Student: The target is a phosphate ABC transporter substrate-binding protein from Oxalobacteraceae. Its sequence, possibly just one domain, is: MPRHTLPSLLLALACCQPAWALSGEMVVIVSARNATDALRADQVADIFLGQSGRFPDGAQASAVDQPIGAAQRDAFYLKVAAKSPALLKAYWTKMIFTGRGQPPREVPDSAAVRRLVADNPGLIGYIDRDALDASVKPVLVVR

The starting design is a 66-residue minibinder: GPSLEERFDAAYEIAQQYDPDGENYAELAQEVIDILSGDDEPDDLPEEERADFEEFIEELRAKLRQ

Structure prediction before any mutation:
Amino acid sequence: MPRHTLPSLLLALACCQPAWALSGEMVVIVSARNATDALRADQVADIFLGQSGRFPDGAQASAVDQPIGAAQRDAFYLKVAAKSPALLKAYWTKMIFTGRGQPPREVPDSAAVRRLVADNPGLIGYIDRDALDASVKPVLVVR
Amino acid sequence: GPSLEERFDAAYEIAQQYDPDGENYAELAQEVIDILSGDDEPDDLPEEERADFEEFIEELRAKLRQ
Repeated sequence: MPRHTLPSLLLALACCQPAWALSGEMVVIVSARNATDALRADQVADIFLGQSGRFPDGAQASAVDQPIGAAQRDAFYLKVAAKSPALLKAYWTKMIFTGRGQPPREVPDSAAVRRLVADNPGLIGYIDRDALDASVKPVLVVR
Repeated sequence: GPSLEERFDAAYEIAQQYDPDGENYAELAQEVIDILSGDDEPDDLPEEERADFEEFIEELRAKLRQ
């Protein structure tokens, strides 16, 4: 006869955790003080690829990136701009040699991006959803 | 030969050396052309991205002719 409820509890937690694990789910954020409340993926892509320097209301927008090689960076650009890491490097090579722009500066991780964006209303960044707090607001969920 | 990813990594490293006020554009541009236009292996690029790179390579070649 049974029973060990603790082993069953661990199994149930494992079954619930795939949705809870937040693997791959990220949010694009701006300062809580920013007037922009929502952006489409194409608007976000234009800002991060240097095709637009402005939010929809005309305010200046500057992107910040996570580091080259970070899984969050790779997932963000693939999902938002359809660019693999290699294609992104090729894109910026073209932009640099044609004098059209520079890639966004790199910021070490989601917590650092959140803090920098919270303090600077003109910045836009992407973070893991679990790093979100009230100092910033999500404007796009990256699926 | 090197993979597509390795070629784009190398080209990006070269682009980071570019100084618009310097005299190294022709040297660096030729290195990028050589890396990206290698003929050894089939390219797996989607057609839209291939057209973008062909246009970029031609822009570099045109500047080198001047």

Where does it sit?

Tutor: Mainly along a helical stretch of the target from Ala86 to Thr98, which mixes hydrophobic side chains with threonines and lysines. The binder faces it with its first, second and fourth helices. All structures and outcomes here are computed, not measured.

Student: Each variant is compared with the best design so far, the parent sequence, and mutations always refer to the binder. Suppose I'm considering phenylalanine 8 to tyrosine, phenylalanine 56 to tyrosine and glutamate 59 to lysine. Better or worse?

Tutor: Far worse; predicted binding collapses, with no reliable placement. In the parent, Phe8 lies against the target's Ala86, Leu87 and Ala90, Phe56 covers its Thr93, Lys94, Phe97 and Thr98, and Glu59 pairs with its Arg100. Burying hydroxyls may be costly, and lysine could repel Arg100, but these effects can't be separated.

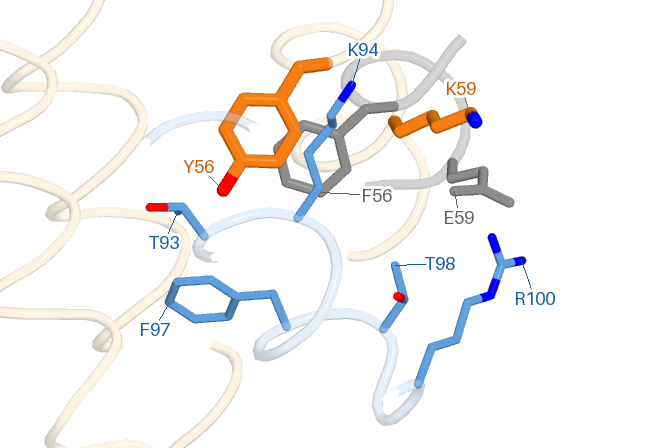
Phenylalanine 56 to tyrosine and glutamate 59 to lysine near Thr93, Lys94, Phe97, Thr98 and Arg100, with old side chains gray, new ones orange and target residues blue. Dashes in these pictures mark polar contacts in a single prediction; the text follows the consensus of the predictions, so the two can differ.

Student: What happens with alanine 29 to tryptophan and phenylalanine 53 to valine?

Tutor: Binding likely goes down. Tryptophan rests against the target's Phe97, which alanine only grazes, but valine loses phenylalanine's hold on the target's Leu87 and Ala90. The binder's Tyr25 also leaves Phe97, and its Tyr12 loses a backbone hydrogen bond with the target's Thr93. Valine may be too short, and tryptophan may crowd its neighbors.

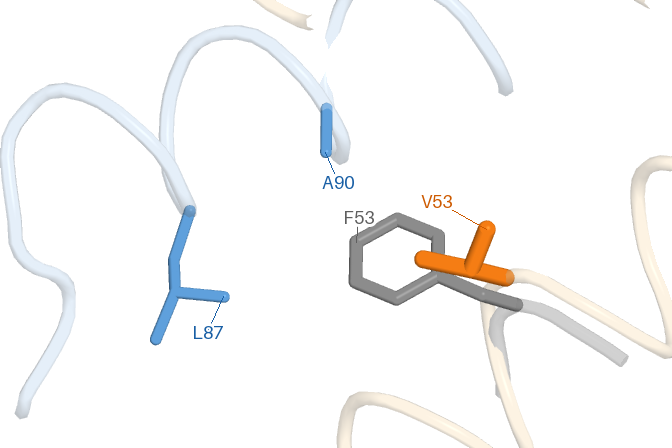
Phenylalanine 53 to valine, with the target's Leu87 and Ala90.

Student: Do aspartate 9 to glutamate, alanine 29 to arginine and glutamate 49 to tyrosine gain affinity?

Tutor: No, predicted affinity falls sharply, and no dependable complex emerges. In the parent, Asp9 forms a salt bridge with the target's Lys89 and Glu49 touches its Leu87. Arginine 29 would bring a bulky, charged group beside the target's Phe97, a plausible culprit, though unproven.

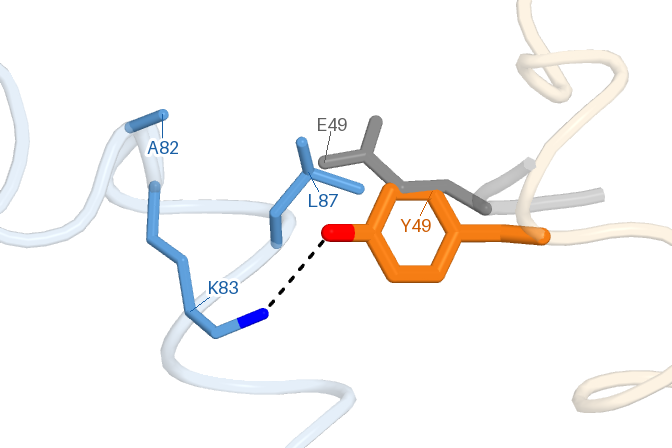
Glutamate 49 to tyrosine, with the target's Ala82, Lys83 and Leu87.

Student: Claim: aspartate 9 to glutamate with proline 42 to tryptophan makes a better binder. Agree?

Tutor: Agree, it is predicted to bind better and becomes the parent sequence. Glu9 keeps aspartate's packing and salt bridge with the target's Lys89, perhaps with more comfortable reach. Position 42 has no lasting target contact either way, so the contacts don't settle which mutation helps.

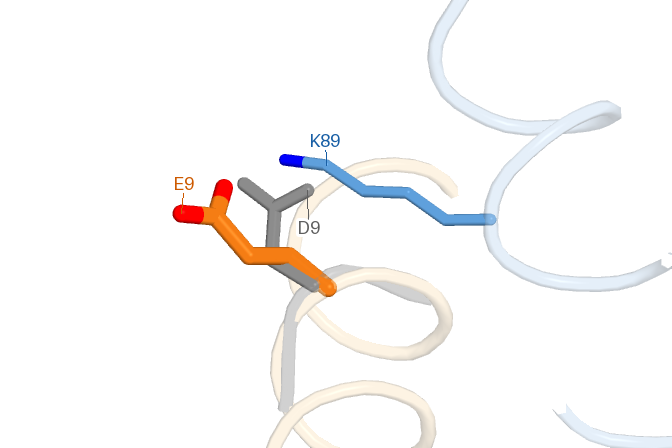
Aspartate 9 to glutamate, with the target's Lys89.

Student: If I order isoleucine 14 to valine with phenylalanine 53 to methionine, should I expect better or worse?

Tutor: Better; predicted binding improves, and both mutations carry forward. Valine gives up a marginal contact with the target's Phe97, while methionine meets its Ala90 as phenylalanine does. A long, flexible side chain may fit where the short valine at 53 loses touch, but neither mutation is tested alone.

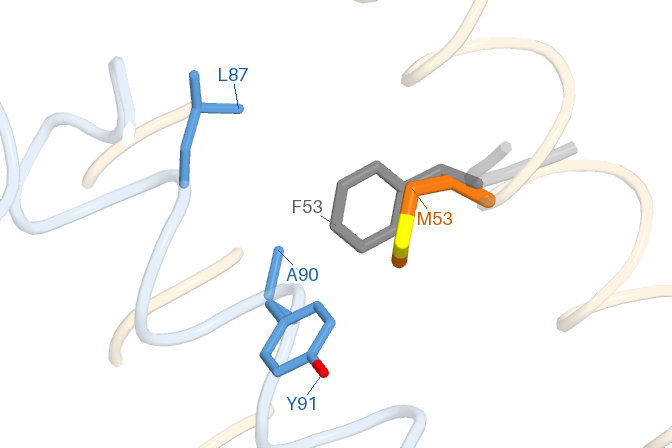
Phenylalanine 53 to methionine, with the target's Leu87, Ala90 and Tyr91.

Student: How does binding respond to phenylalanine 8 to methionine and tyrosine 25 to histidine?

Tutor: It likely drops. Met8 still reaches the target's Ala86 and Ala90, but His25 lacks tyrosine's contact with its Phe97, and the binder's Glu5 slips off Ala86. Methionine may cover those small alanines less well than a flat ring, though histidine could share the blame.

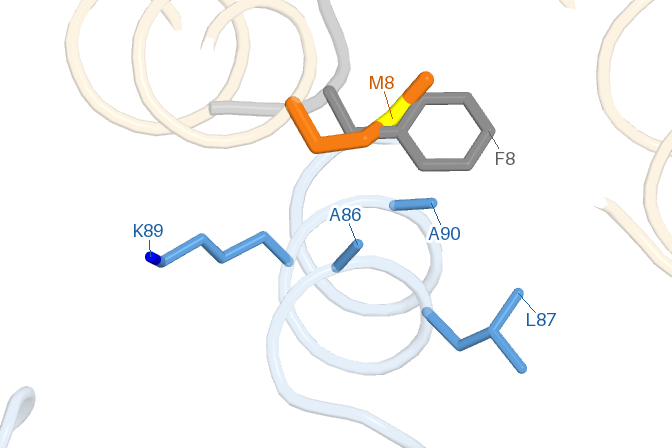
Phenylalanine 8 to methionine, with the target's Ala86, Leu87, Lys89 and Ala90.

Student: Is glutamate 49 to aspartate with glutamate 59 to methionine a gain in affinity?

Tutor: No, predicted affinity is about unchanged, so the parent stays. The shorter Asp49 still touches the target's Leu87 but loses a salt bridge to its Lys83. Met59 settles against the target's Thr98, which glutamate only brushes, while the binder's Phe56 loses that contact. Gains and losses may cancel.

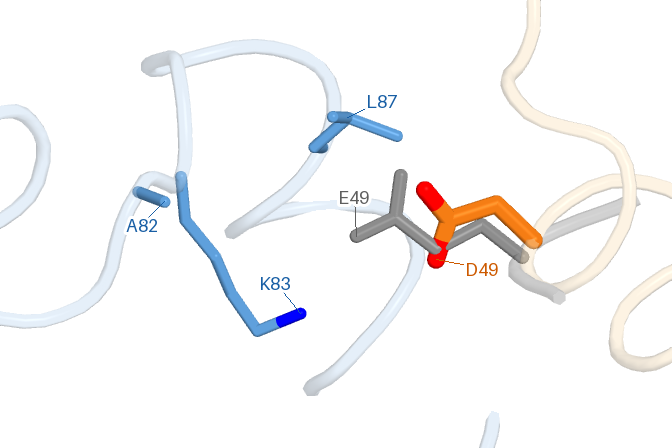
Glutamate 49 to aspartate, with the target's Ala82, Lys83 and Leu87.

Student: Agree or disagree: phenylalanine 8 to leucine, tyrosine 12 to valine and glutamate 59 to serine improve on the parent?

Tutor: Disagree; modelled binding is far worse, with no convincing pose. The parent's Tyr12 lies along the target's Lys89 and Trp92 and makes the backbone hydrogen bond with Thr93, whereas Glu59 is peripheral. Shrinking both Tyr12 and Phe8 probably strips much of the first helix's contact surface.

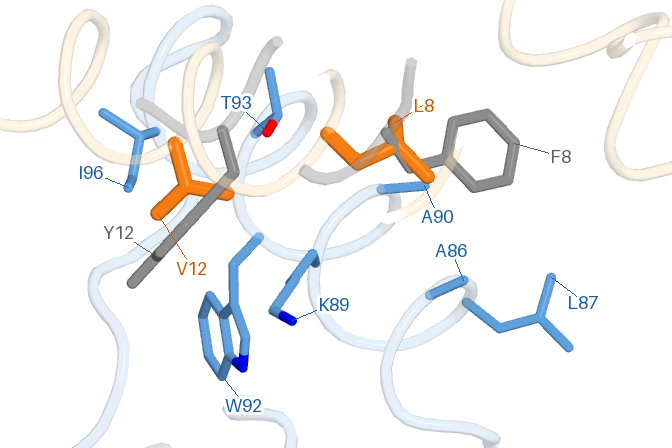
Phenylalanine 8 to leucine and tyrosine 12 to valine, with target residues including Ala86, Lys89, Ala90, Trp92 and Thr93.

Student: Would ordering alanine 15 to leucine with valine 32 to alanine get me better or worse binding?

Tutor: Much worse by prediction, and the binder finds no settled position. The parent's Ala15 nestles against the target's Thr93, Ile96 and Phe97, and Val32 also meets Phe97. Leucine may overfill a tight space while alanine leaves a gap.

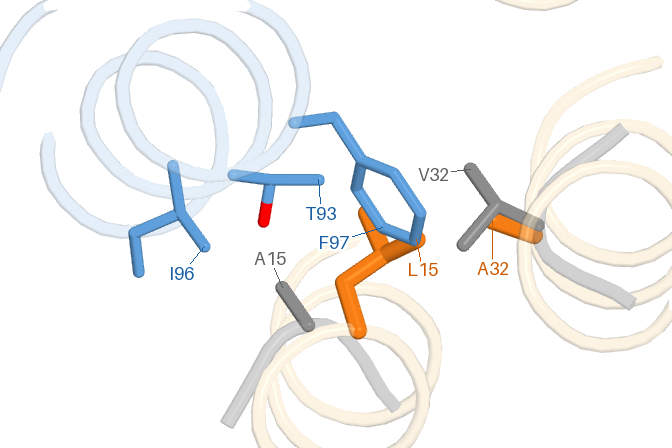
Alanine 15 to leucine and valine 32 to alanine, laid onto the parent's pose by the target's Thr93, Ile96 and Phe97.

Student: What happens with alanine 11 to glycine, tyrosine 25 to phenylalanine and phenylalanine 56 to glutamine?

Tutor: Binding likely plunges, and the placement becomes uncertain. Glutamine replaces a ring lying across the target's Thr93, Lys94, Phe97 and Thr98 with a polar amide. Glycine could also loosen the first helix where Ala11 skims Thr93. Position 25, next to Phe97, stays aromatic and seems the mildest change.

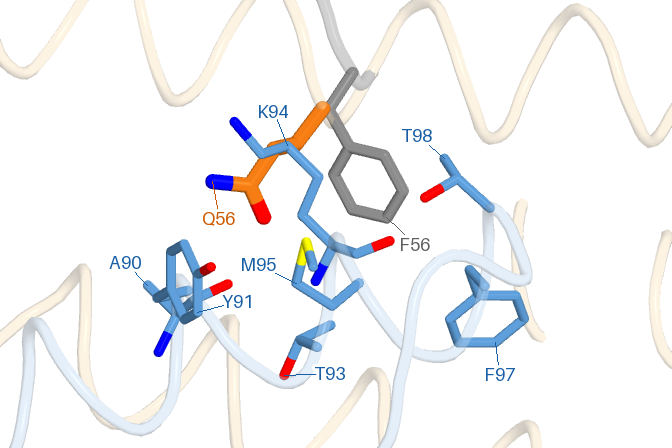
Phenylalanine 56 to glutamine, laid onto the parent's pose by target residues including Thr93, Lys94, Phe97 and Thr98.

Student: Do phenylalanine 8 to tyrosine, tyrosine 25 to leucine and phenylalanine 56 to lysine raise affinity?

Tutor: No, expected affinity is greatly reduced, again without a trustworthy pose. All three parent rings touch the target. Lys56 would put positive charge beside the target's Lys94, and Tyr8 would add a hydroxyl by its Ala86 and Ala90; either may be unwelcome.

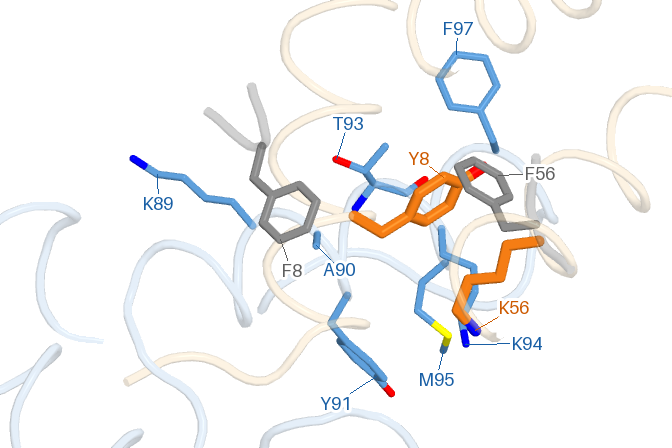
Phenylalanine 8 to tyrosine and phenylalanine 56 to lysine, laid onto the parent's pose by target residues including Ala90, Thr93, Lys94 and Phe97.

Student: Claim: tyrosine 25 to alanine, glutamate 41 to aspartate and alanine 51 to glutamate make a better binder. Agree?

Tutor: Agree, predicted binding improves, and this is the new parent sequence. The contacts don't explain it: position 25 lets go of the target's Phe97, the binder's Glu49 loses its bridge to Lys83, and positions 41 and 51 make no steady contact before or after. Tyr25 does appear dispensable, so its lost contact is a weak explanation for the earlier setbacks.

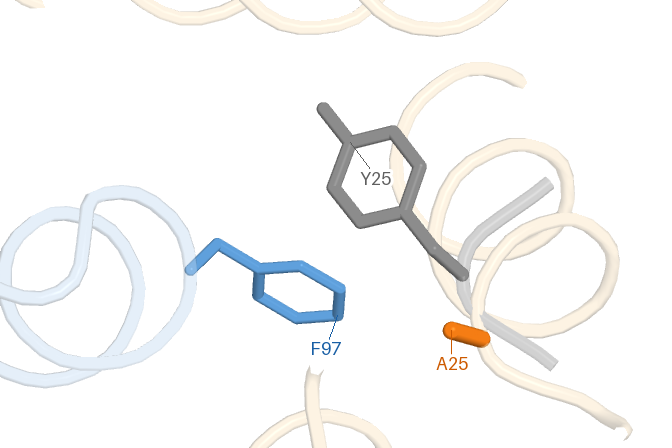
Tyrosine 25 to alanine, with the target's Phe97.

Student: I'm weighing an order of tyrosine 18 to glutamate with glutamate 59 to arginine. Better or worse?

Tutor: Far worse in the prediction, and the binder sits differently. Tyr18, in a loop, covers the target's Ile96 and Phe97; glutamate merely grazes its Lys89. Arg59 loses the faint contact with the target's Thr98. A charge probably can't replace the ring on that hydrophobic patch, and arginine may clash electrically with the target's Arg100.

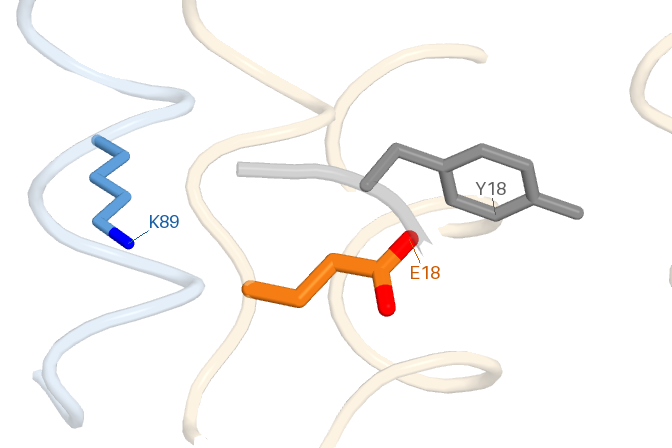
Tyrosine 18 to glutamate, with the old binder laid onto the new pose near the target's Lys89.

Student: What do alanine 11 to threonine and glutamate 59 to lysine do to binding?

Tutor: It likely falls steeply, again with a changed pose. Thr11 presses against the target's Thr93, which alanine only skims, and Lys59 holds no stable contact. The branched threonine may push the helix away. Also, every variant with positive charge at 59 fares badly, although always alongside other mutations.

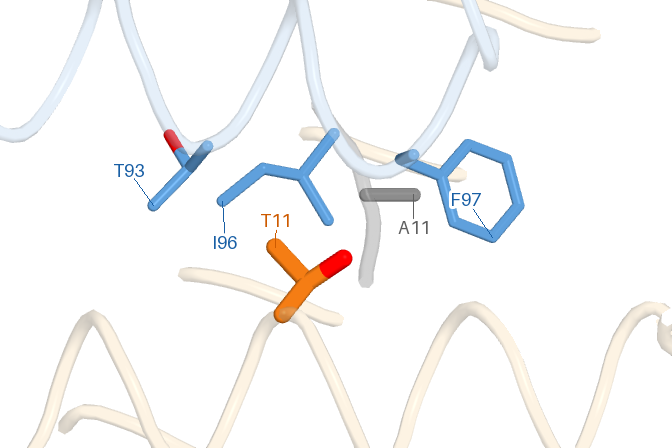
Alanine 11 to threonine, with the old binder laid onto the new pose by the target's Thr93, Ile96 and Phe97.

Student: Is phenylalanine 8 to arginine with tyrosine 12 to aspartate an affinity gain?

Tutor: No, computed affinity drops heavily, leaving no credible pose. The parent's rings cover the target's Ala86, Ala90, Ile68, Trp92 and Lys89. Charged replacements would be costly to bury there, and aspartate is probably too short to span tyrosine's surface.

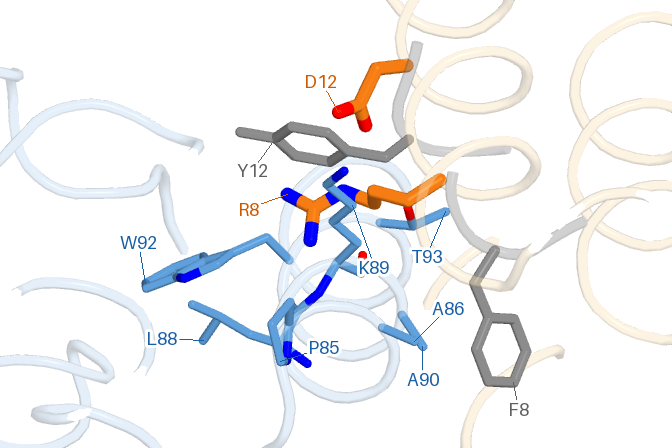
Tyrosine 12 to aspartate and phenylalanine 8 to arginine, laid onto the parent's pose by target residues including Ala86, Lys89, Ala90 and Trp92.

Student: Agree or disagree: glutamate 9 to aspartate, alanine 15 to methionine and alanine 29 to valine beat the parent?

Tutor: Disagree; predicted binding is far worse. Asp9 keeps the bridge to the target's Lys89 but not the packing, while Met15 and Val29 retain the alanines' partners. The binder's Glu59 gains a bridge to Arg100, yet its Tyr12 loses Trp92 and the Thr93 hydrogen bond, and its Tyr18 loses Ile96. The larger side chains may wedge the surfaces apart, consistent with the leucine 15 result.

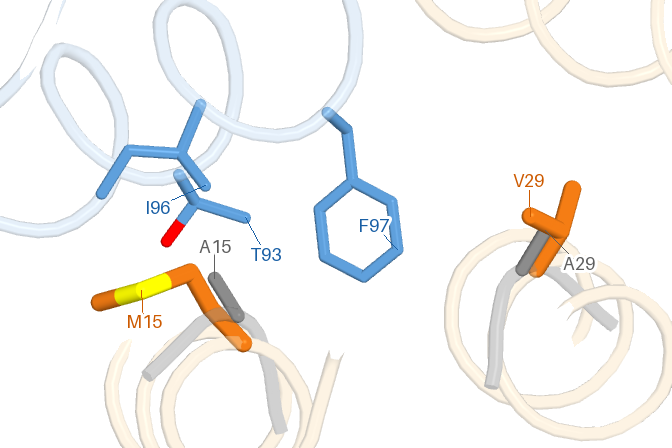
Alanine 15 to methionine and alanine 29 to valine, with the target's Thr93, Ile96 and Phe97.

Student: And if I order glutamate 31 to arginine with aspartate 41 to glutamate, is it better or worse?

Tutor: Neither, predicted binding is about the same, and the parent is kept. These positions have no steady target contact before or after, which probably explains why even a charge reversal is tolerated.

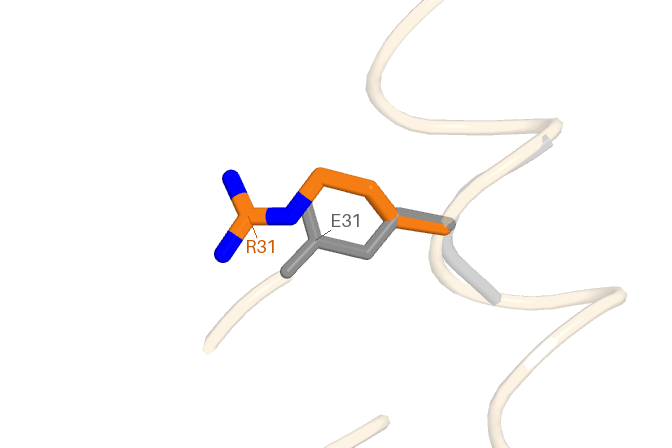
Glutamate 31 to arginine, with no target residue close enough to draw.

Student: Which design comes out on top?

Tutor: The one carrying Glu9, Val14, Ala25, Asp41, Trp42, Glu51 and Met53. It is predicted to bind far better than the start, with a confidently modelled interface: GPSLEERFEAAYEVAQQYDPDGENAAELAQEVIDILSGDDDWDDLPEEEREDMEEFIEELRAKLRQ

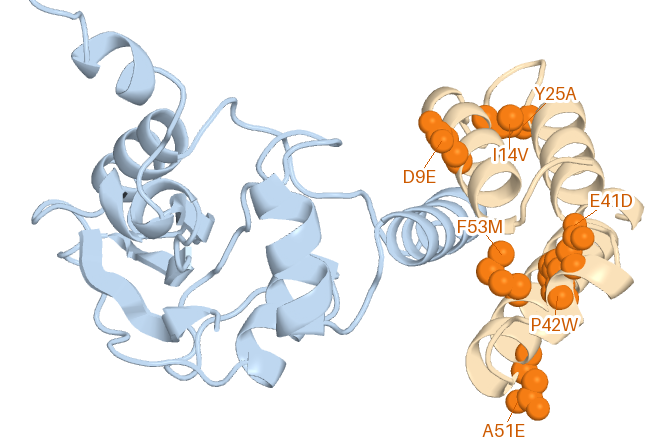
The final complex, with the target pale blue, the binder pale orange and side chains that differ from the start as orange spheres.

Student: So what does this target want from a binder?

Tutor: The predictions favor a close hydrophobic fit around the target's Phe97, supplied by the binder's Ala15, Tyr18, Leu28, Ala29, Val32, Phe56 and Leu60. They favor aromatic rings at binder positions 8, 12, 18 and 56, small alanines at 11, 15 and 29, and a long nonpolar side chain such as methionine at 53, against the target's Ala90. Acidic residues complement the target's lysines, with Glu9 pairing with Lys89 and Asp52 with Lys94.

They disfavor shrinking those rings or making them more polar, adding bulk at the tight alanine positions, and positive charge at 59. Since the mutations come in groups, these are patterns across variants, and no single position's effect is established.